# Side-chain changes in a minibinder against an Aeromonas Hpt domain

This site asks a binder to cover oily side chains while accommodating the charges around them. On the target, an Hpt domain-containing protein from Aeromonas, L25, L26, L32, L36, M43, L73 and Y76 offer nonpolar surface, bordered by D29, R69, R71 and R75. Every structure and binding outcome here was computed, and none was measured.

Target sequence: MNAHQFEQAHGVSQHHLNQDYVLELLADDLALVQSLLTNYLQMSPDEMAGLKRAIESADTALIKQHAHRLRGLLRYFGAQDLEDMLLEMEVTDTATEHGELQVSYQLFTEAARILTQEVQAWLDRLAPSSTCSEDDRRALACDSA

Starting binder: MIYLRAENKKGNILELFIEYKDDENYYQATFILEENGKTKIIPLKDDKDDLDIFLSIASSFYKVLLERLKKLQ

Here is the predicted structure of the unmutated complex.
């Protein structure tokens, strides 16, 4: 079973961060990219915790609020599938569709975990210890010595 | 859909205008570095639930631009 078949079976992509979208959005300004990635890592835990609590309490208003806020955080990353999952939770009536809401939340949580890993990996590549000053194309071949 | 404009205006060291726009969303803020070294933030007057998320991101960009300004001095 390859990554595509795994994704089909669980409804979760193994790649969510659109680096080209982010670079285009920020005019290839890597310092702004680094700033955006850092901000995501700082803000997302609290927003994710808020959504989790709202789902556990089945509070429709809080679910809408936290899903909307997370969409605002994610809109800058080109992660359309995560945004679609959040929009679905944002518009779902918990009184009639709670079971499907739980499934949507679980799928979102897996996708968000993967996105966070992608964000951290890109930020690590942008960090000063991994940044090659004159040979950016060769930075990926640099070994720690 | 992010637009950034930095200006040096009378009485202010830096005015940074930050705007995000797409088909459904519009956010903007102006960050003003005053002569006394304080920053004043003027967001679009809107009661959006996620305005503070935009402002957090915009503030992080403003800090990058402040660091660049310090390096030019």
């Amino acid at each position: 079973m390859n990554a595509h078949q795994f994704e089909q079976a669980h409804g979760v992509s193994q790649h969510h961060l659109n680096q080209d979208y982010v670079l285009e959005l920020l005019a290839d300004d890597l310092a702004l990219v680094q700033s955006l990635l850092t901000n995501y890592l700082q803000m997302s835990p609290d927003e994710m915790a808020g959504l989790k609590r709202a789902i556990e309490s089945a509070d429709t208003a809080l679910i809408k609020q936290h899903a909307h806020r997370l969409r605002g955080l994610l809109r800058y990353f080109g992660a359309q599938d995560l945004e679609d999952m959040l929009l679905e939770m944002e518009v779902t009536d918990t009184a009639t569709e709670h079971g499907e809401l739980q499934v949507s939340y679980q799928l979102f949580t897996e996708a968000a975990r993967i996105l966070t890993q992608e964000v951290q990996a890109w930020l690590d590549r942008l960090a000063p210890s991994s940044t090659c000053s004159e040979d950016d194309r060769r930075a990926l071949a640099c070994d720690s010595a | 859909m992010i637009y950034l404009r930095a200006e040096n205006k009378k009485g202010n060291i830096l005015e940074l205008f930050i705007e995000y726009k797409d088909d459904e969303n519009y956010y903007q803020a102006t960050f003003i570095l005053e002569e006394n070294g304080k920053t004043k933030i003027i967001p679009l007057k809107d009661d959006k639930d996620d305005l503070d998320i935009f402002l957090s991101i915009a503030s992080s960009f403003y800090k990058v631009l402040l660091e660049r300004l310090k390096k030019l001095q």

The 73-residue binder initially met the target with its helix, helped by strand and loop residues. Each design changed the parent sequence, meaning the best one up to that point. Below, residues belong to the binder unless identified as the target's.

## Y to A at position 20, F to A at position 54, R to H at position 68

Strand residue Y20 had packed against target R75 and Y76. In the helix, F54 grazed target Y76 and R68 formed a salt bridge with target D29. Versus the parent sequence, this design was predicted to be a much weaker binder. It docked differently, with both alanines out of contact and H68 against target L32. Losing two rings and a charge together may have left too little to hold the original pose.

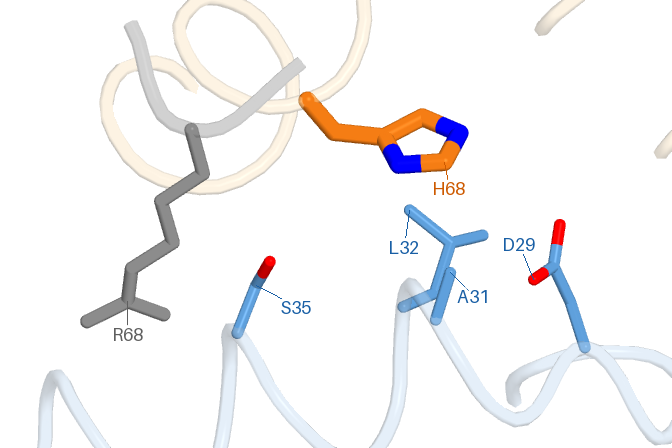
R to H at position 68 near target D29, A31, L32 and S35, with the old side chain gray, the new one orange and target residues blue. Only one of the repeated predictions is pictured each time, with dashes for its possible hydrogen bonds; the text counts only contacts that most of the models share.

## I to L at position 2, N to R at position 25, F to K at position 61

On the strands, I2 had touched target L25 and Y76, and N25 brushed target R75. Helix residue F61 lay against target L26, L32, S35 and L36. Once these changes were in, predicted affinity was far lower. No reliable docking emerged, plausibly because lysine brought a charge to a leucine patch.

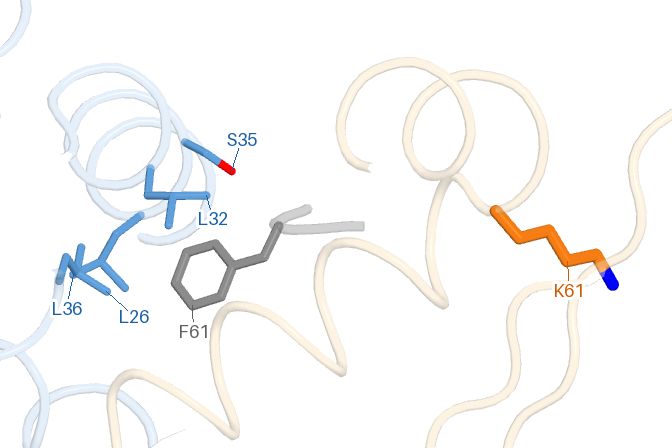
F to K at position 61, overlaid on the parent's pose beside target L26, L32, S35 and L36.

## D to N at position 49, R to M at position 68

Loop residue D49 had hydrogen-bonded through the backbone to target R69, while R68 paired with target D29. The expected effect on affinity was detrimental. N49 kept its bond and added contacts with target Q65 and H68, but M68 only skimmed target A31. The added contacts apparently did not offset removing two charges.

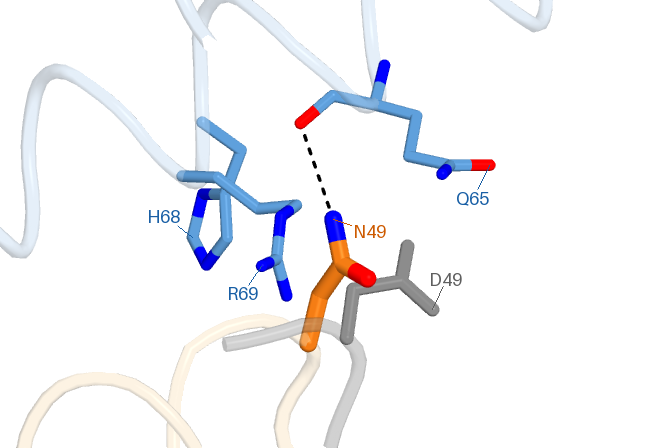
D to N at position 49, with target Q65, H68 and R69.

## I to P at position 2, R to S at position 68

I2 had rested on target L25 and Y76, and R68 bridged to target D29. We expected binding on par with the parent's. Neither replacement held a contact, and the binder shifted, releasing Y20 and bringing K40 and I42 onto target A27. That may have compensated, and it suggested the salt bridge was dispensable.

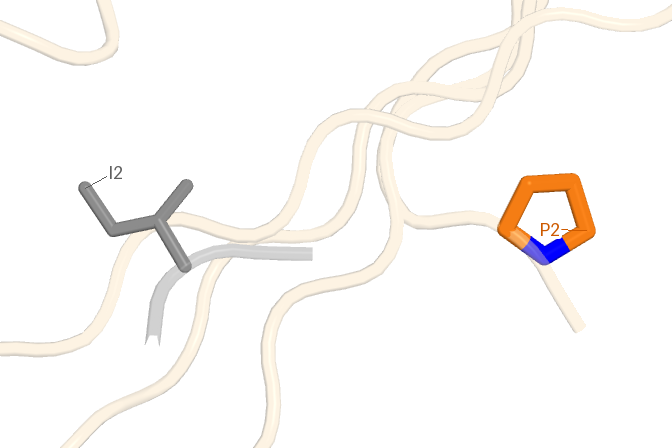
I to P at position 2, with no target residue near enough to draw.

## I to Y at position 53, I to S at position 57

In the helix, I53 had packed against target M43, R69 and L73, and I57 against target L36 and Y76. In the model, these changes sharply reduced binding. No trustworthy pose was found. Tyrosine may have been too bulky, or serine too small to cover the nonpolar surface.

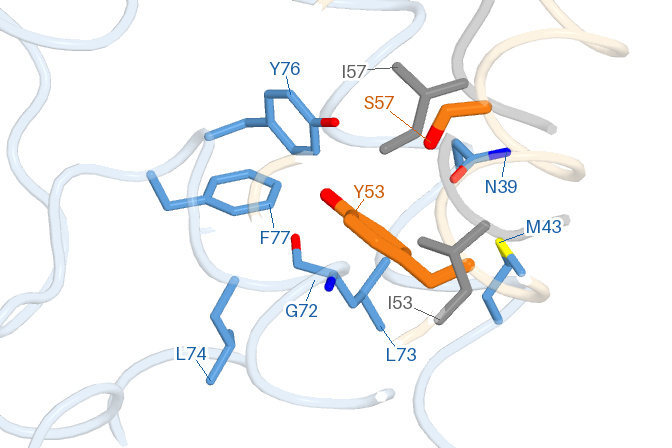
I to Y at position 53 and I to S at position 57, overlaid on the parent's pose near target N39, M43, L73 and Y76.

## F to W at position 54, F to Y at position 61

F54 had lightly touched target Y76, while F61 covered target L26, L32, S35 and L36. This design was probably a weaker binder than the parent. Both new rings kept those neighbors, though a shift pulled I2 off target L25 and Y20 off the target altogether. The tyrosine hydroxyl may have suited the leucines poorly, but the tryptophan could also have been responsible.

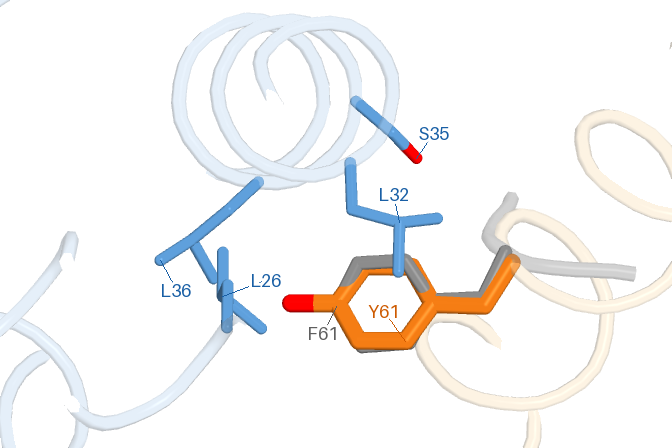
F to Y at position 61, with target L26, L32, S35 and L36.

## Y to Q at position 20, F to W at position 61

Y20 had leaned on target R75 and Y76, and F61 on the target's leucine patch. With these changes, computed affinity was much lower. In a different pose, Q20 made no lasting contact and W61 sat against target L36 and Y76. The larger ring perhaps could not fit where phenylalanine had.

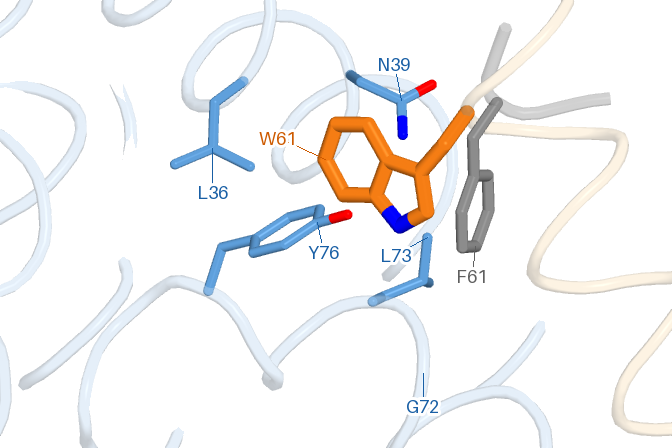
F to W at position 61, with target L36, N39, G72, L73 and Y76.

## N to W at position 25, I to Q at position 53

N25 had skimmed target R75, and I53 lay against target M43, R69 and L73. The predicted effect was strongly detrimental. The binder shifted and W25 found no partner. Q53 hydrogen-bonded to the backbone of target R69 but lost target M43, probably a poor exchange for nonpolar packing.

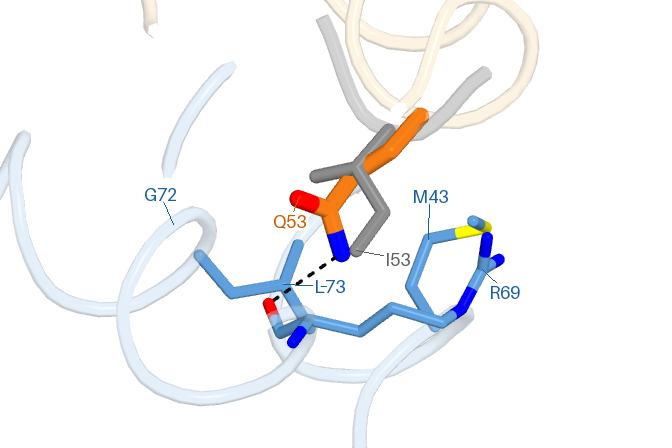
I to Q at position 53, with target M43, R69, G72 and L73.

## L to W at position 4, Y to D at position 27, D to T at position 49

On the strands, L4 had grazed target L32 and Y27 had packed and hydrogen-bonded with target R75. D49 had its backbone bond to target R69. Binding was expected to roughly match the parent's. W4 and D27 made no stable contacts, but after a shift T49 touched target G72 and hydrogen-bonded to target R75, perhaps standing in for the tyrosine.

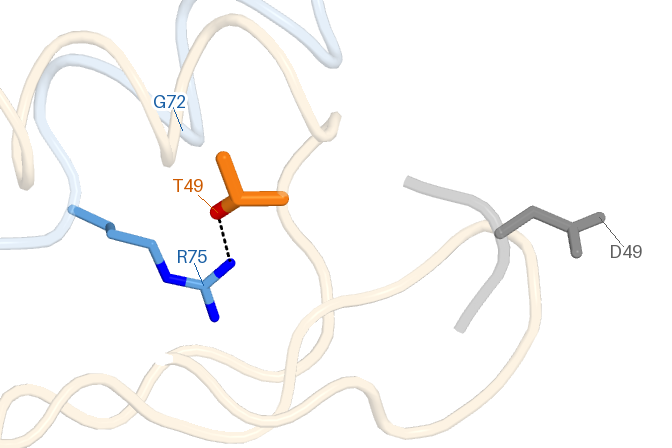
D to T at position 49, with target G72 and R75.

## S to N at position 56, I to T at position 57

In the helix, S56 had hydrogen-bonded to target N39 and touched target M43, while I57 packed against target L36 and Y76. The changes improved predicted binding, and this design became the parent sequence. N56 kept only target M43, and T57 just brushed target L36 and N39. A shift released Y20, paired K40 with target D29 and set I42 on target L26 and A27. The thinner local contacts did not explain the gain, which may have come from this repositioning.

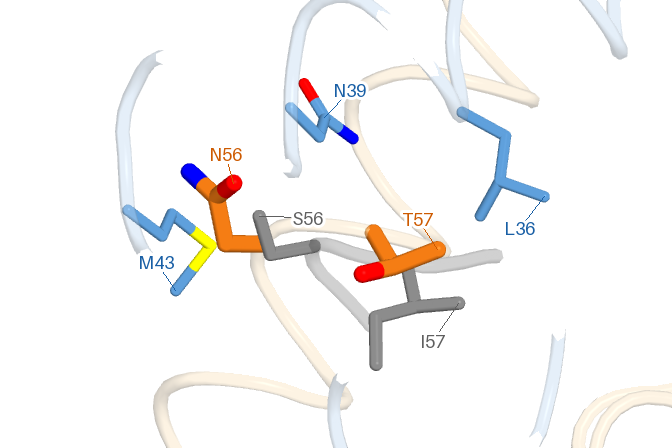
S to N at position 56 and I to T at position 57, with target L36, N39 and M43.

## K to G at position 10, Y to W at position 20, S to A at position 60

In the new parent, loop residue K10 and Y20 had no steady contacts, and helix residue S60 grazed target S35 and N39. This design was probably about as good a binder. W20 reached target L25, R75 and Y76, A60 touched target S35, and G10 stayed clear. Those gains may have been cancelled as K40 and I42 lost their contacts.

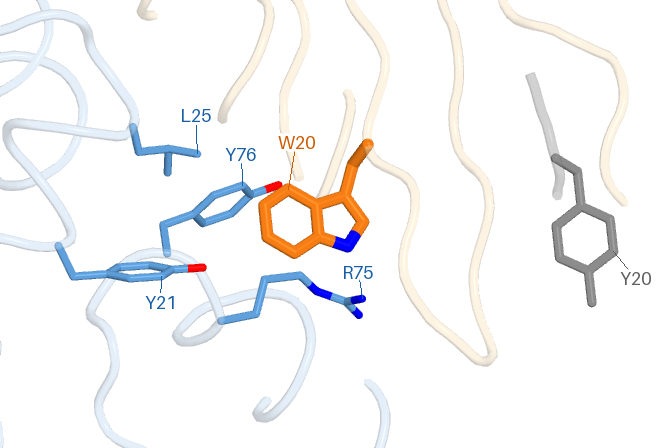
Y to W at position 20, with target Y21, L25, R75 and Y76.

## D to Y at position 50, N to Q at position 56, V to F at position 64

Loop residue D50 had touched target R69, N56 target M43, and helix residue V64 target A31. With all three replaced, predicted affinity fell steeply. No dependable pose remained. Each side chain had grown, so crowding was a plausible cause.

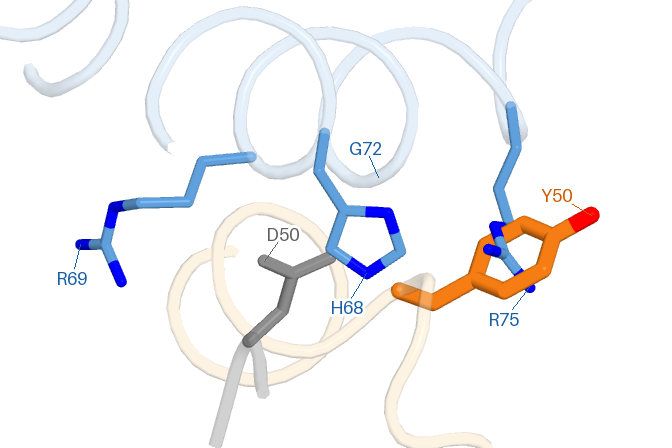
D to Y at position 50, overlaid on the parent's pose near target H68, R69, G72 and R75.

## I to L at position 2, A to V at position 6, Y to W at position 20

None of these strand residues had held a steady contact in the parent. The computed effect on affinity was beneficial, and this design became the parent sequence. L2 reached target L25, W20 spanned target L25, R75 and Y76, and V6 stayed clear. The binder shifted, trading the K40 and I42 contacts for new ones at D49 and I53. Tryptophan's broad ring suited those nonpolar and cationic neighbors, but it had brought no net gain earlier, so the accompanying changes probably mattered.

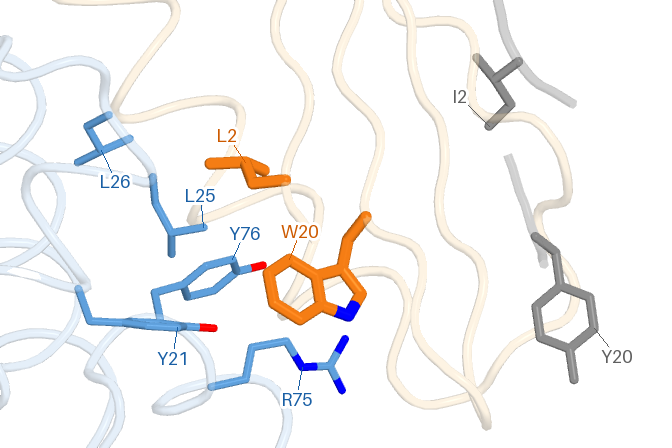
Y to W at position 20 and I to L at position 2, with target Y21, L25, L26, R75 and Y76.

## L to S at position 2, F to M at position 54, F to I at position 61

L2 had touched target L25, F54 skimmed target Y76, and F61 covered target L26, L32 and L36. We expected far weaker binding than the parent's. M54 still skimmed its neighbor, but S2 lost contact, I61 kept only target L32, and a shift detached W20. Reduced nonpolar coverage was the likely cause.

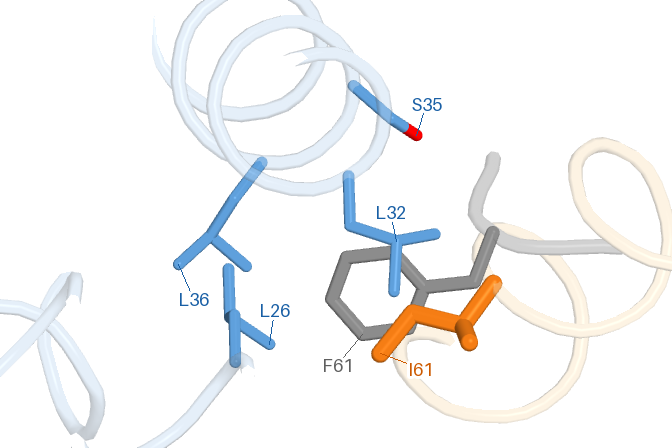
F to I at position 61, with target L26, L32, S35 and L36.

## G to A at position 37, N to S at position 56, F to L at position 61

Strand residue G37 had no stable contact, N56 touched target M43, and F61 spanned the three target leucines. Modelled binding was greatly reduced. A37 stayed clear and S56 regained its hydrogen bond to target N39, but L61 missed target L26, and W20 left target L25 and Y76. Leucine may have been too small to replace the ring.

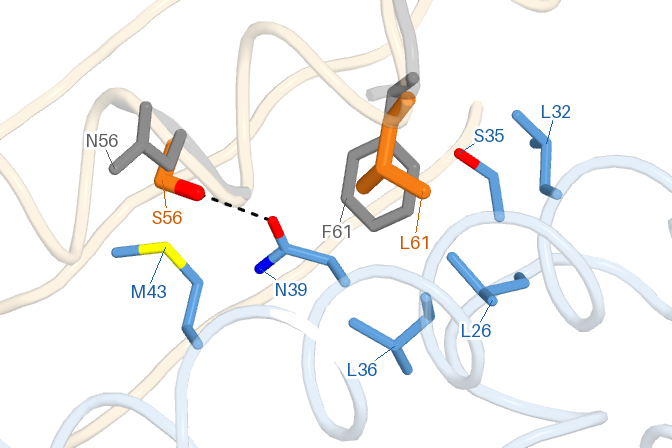
F to L at position 61 and N to S at position 56, with target L26, L32, S35, L36, N39 and M43.

## Y to F at position 27, F to M at position 61

Y27 had brushed target H68 and R75, and F61 lay on target L26, L32 and L36. This design was predicted to be much the weaker binder. F27 lost contact, and a shift took L2 and W20 off target L25. M61 reached all three leucines, hinting that a flexible chain could touch them without matching a rigid ring's fit.

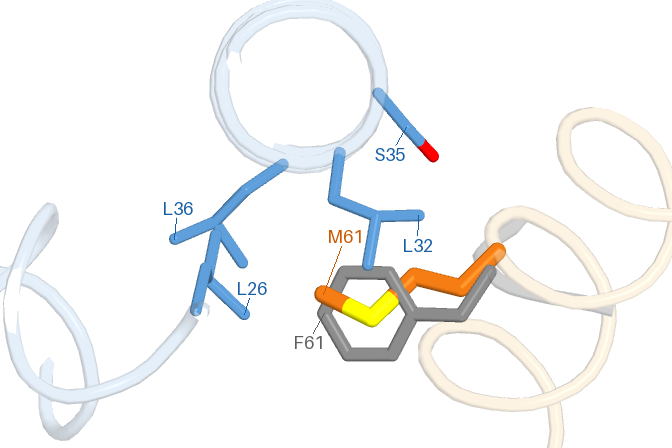
F to M at position 61, with target L26, L32, S35 and L36.

## E to H at position 24, N to F at position 25

Loop residue E24 had formed a salt bridge with target R71, and N25 grazed target H68 and R75. After these changes, expected affinity was lower. H24 hardly touched target R71, while F25 packed against target H68, R71 and R75. On this charged surface, extra packing apparently could not replace the ion pair.

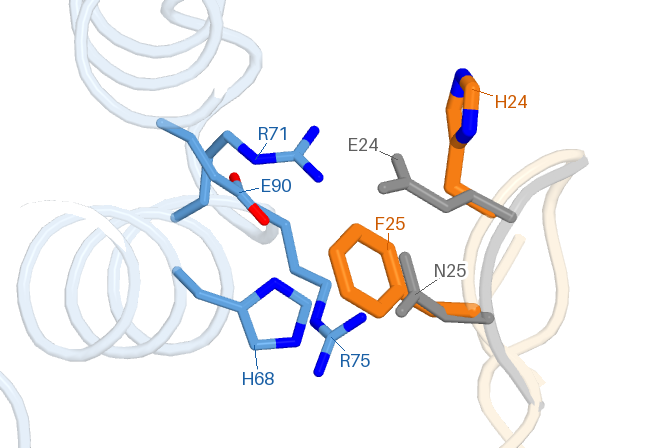
N to F at position 25 and E to H at position 24, with target H68, R71, R75 and E90.

## I to F at position 53, S to Q at position 60, R to L at position 68

I53 had packed against target E47, R69, G72 and L73, S60 against target S35 and N39, and R68 paired with target D29. The predicted effect was severely detrimental. No credible docking was found, possibly because the larger residues at 53 and 60 held the helix away.

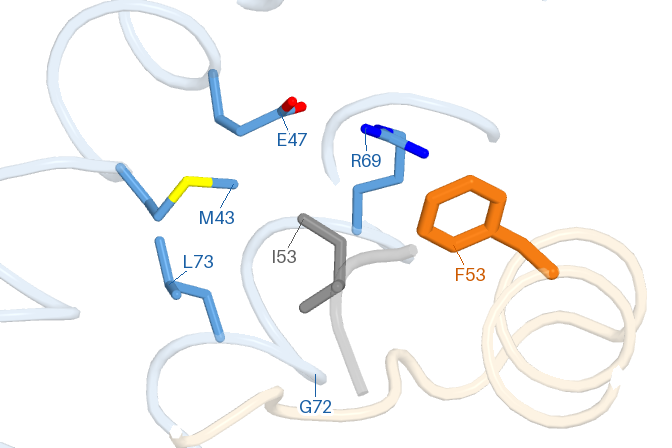
I to F at position 53, overlaid on the parent's pose near target M43, E47, R69, G72 and L73.

## L to K at position 4, E to S at position 24, N to D at position 56

L4 had skimmed target L26 and L32, E24 paired with target R71, and N56 touched target M43. We expected much weaker binding than the parent's. The binder docked differently, with K4 and S24 out of contact and D56 bridging to target R69. Placing charges beside nonpolar residues may have disfavored the old pose.

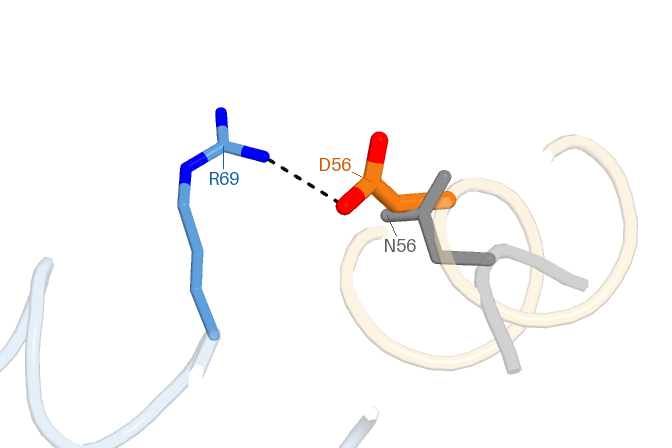
N to D at position 56, with target R69.

## What the predictions favor

The best design carried I to L at position 2, A to V at position 6, Y to W at position 20, S to N at position 56 and I to T at position 57. It was predicted to bind better than the start, with a confidently modelled interface.

Final binder: MLYLRVENKKGNILELFIEWKDDENYYQATFILEENGKTKIIPLKDDKDDLDIFLNTASSFYKVLLERLKKLQ

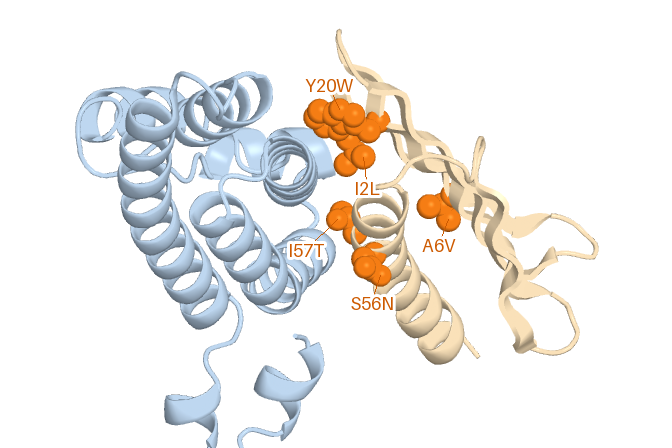
The whole final complex, with the target pale blue, the binder pale orange and changed side chains as orange spheres.

Because changes came in groups, preferences at single positions remained inferences. The predictions favored phenylalanine at 61, over target L26, L32 and L36, and isoleucine at 53, against target R69, G72 and L73. Every design that replaced either fared worse. They also favored N56 with T57, beside target M43, N39 and Y76, and W20 in the company of L2 and V6, covering target L25, R75 and Y76.

Around the rim, the preferred design paired E24 with target R71, D52 with target R69 and R68 with target D29, although the last pair could be lost without a net predicted cost. The predictions argued against enlarging the helix face at 53, 60 or 64, putting charges beside the target's leucines or M43, and giving up nonpolar packing or a rim charge merely to add contacts.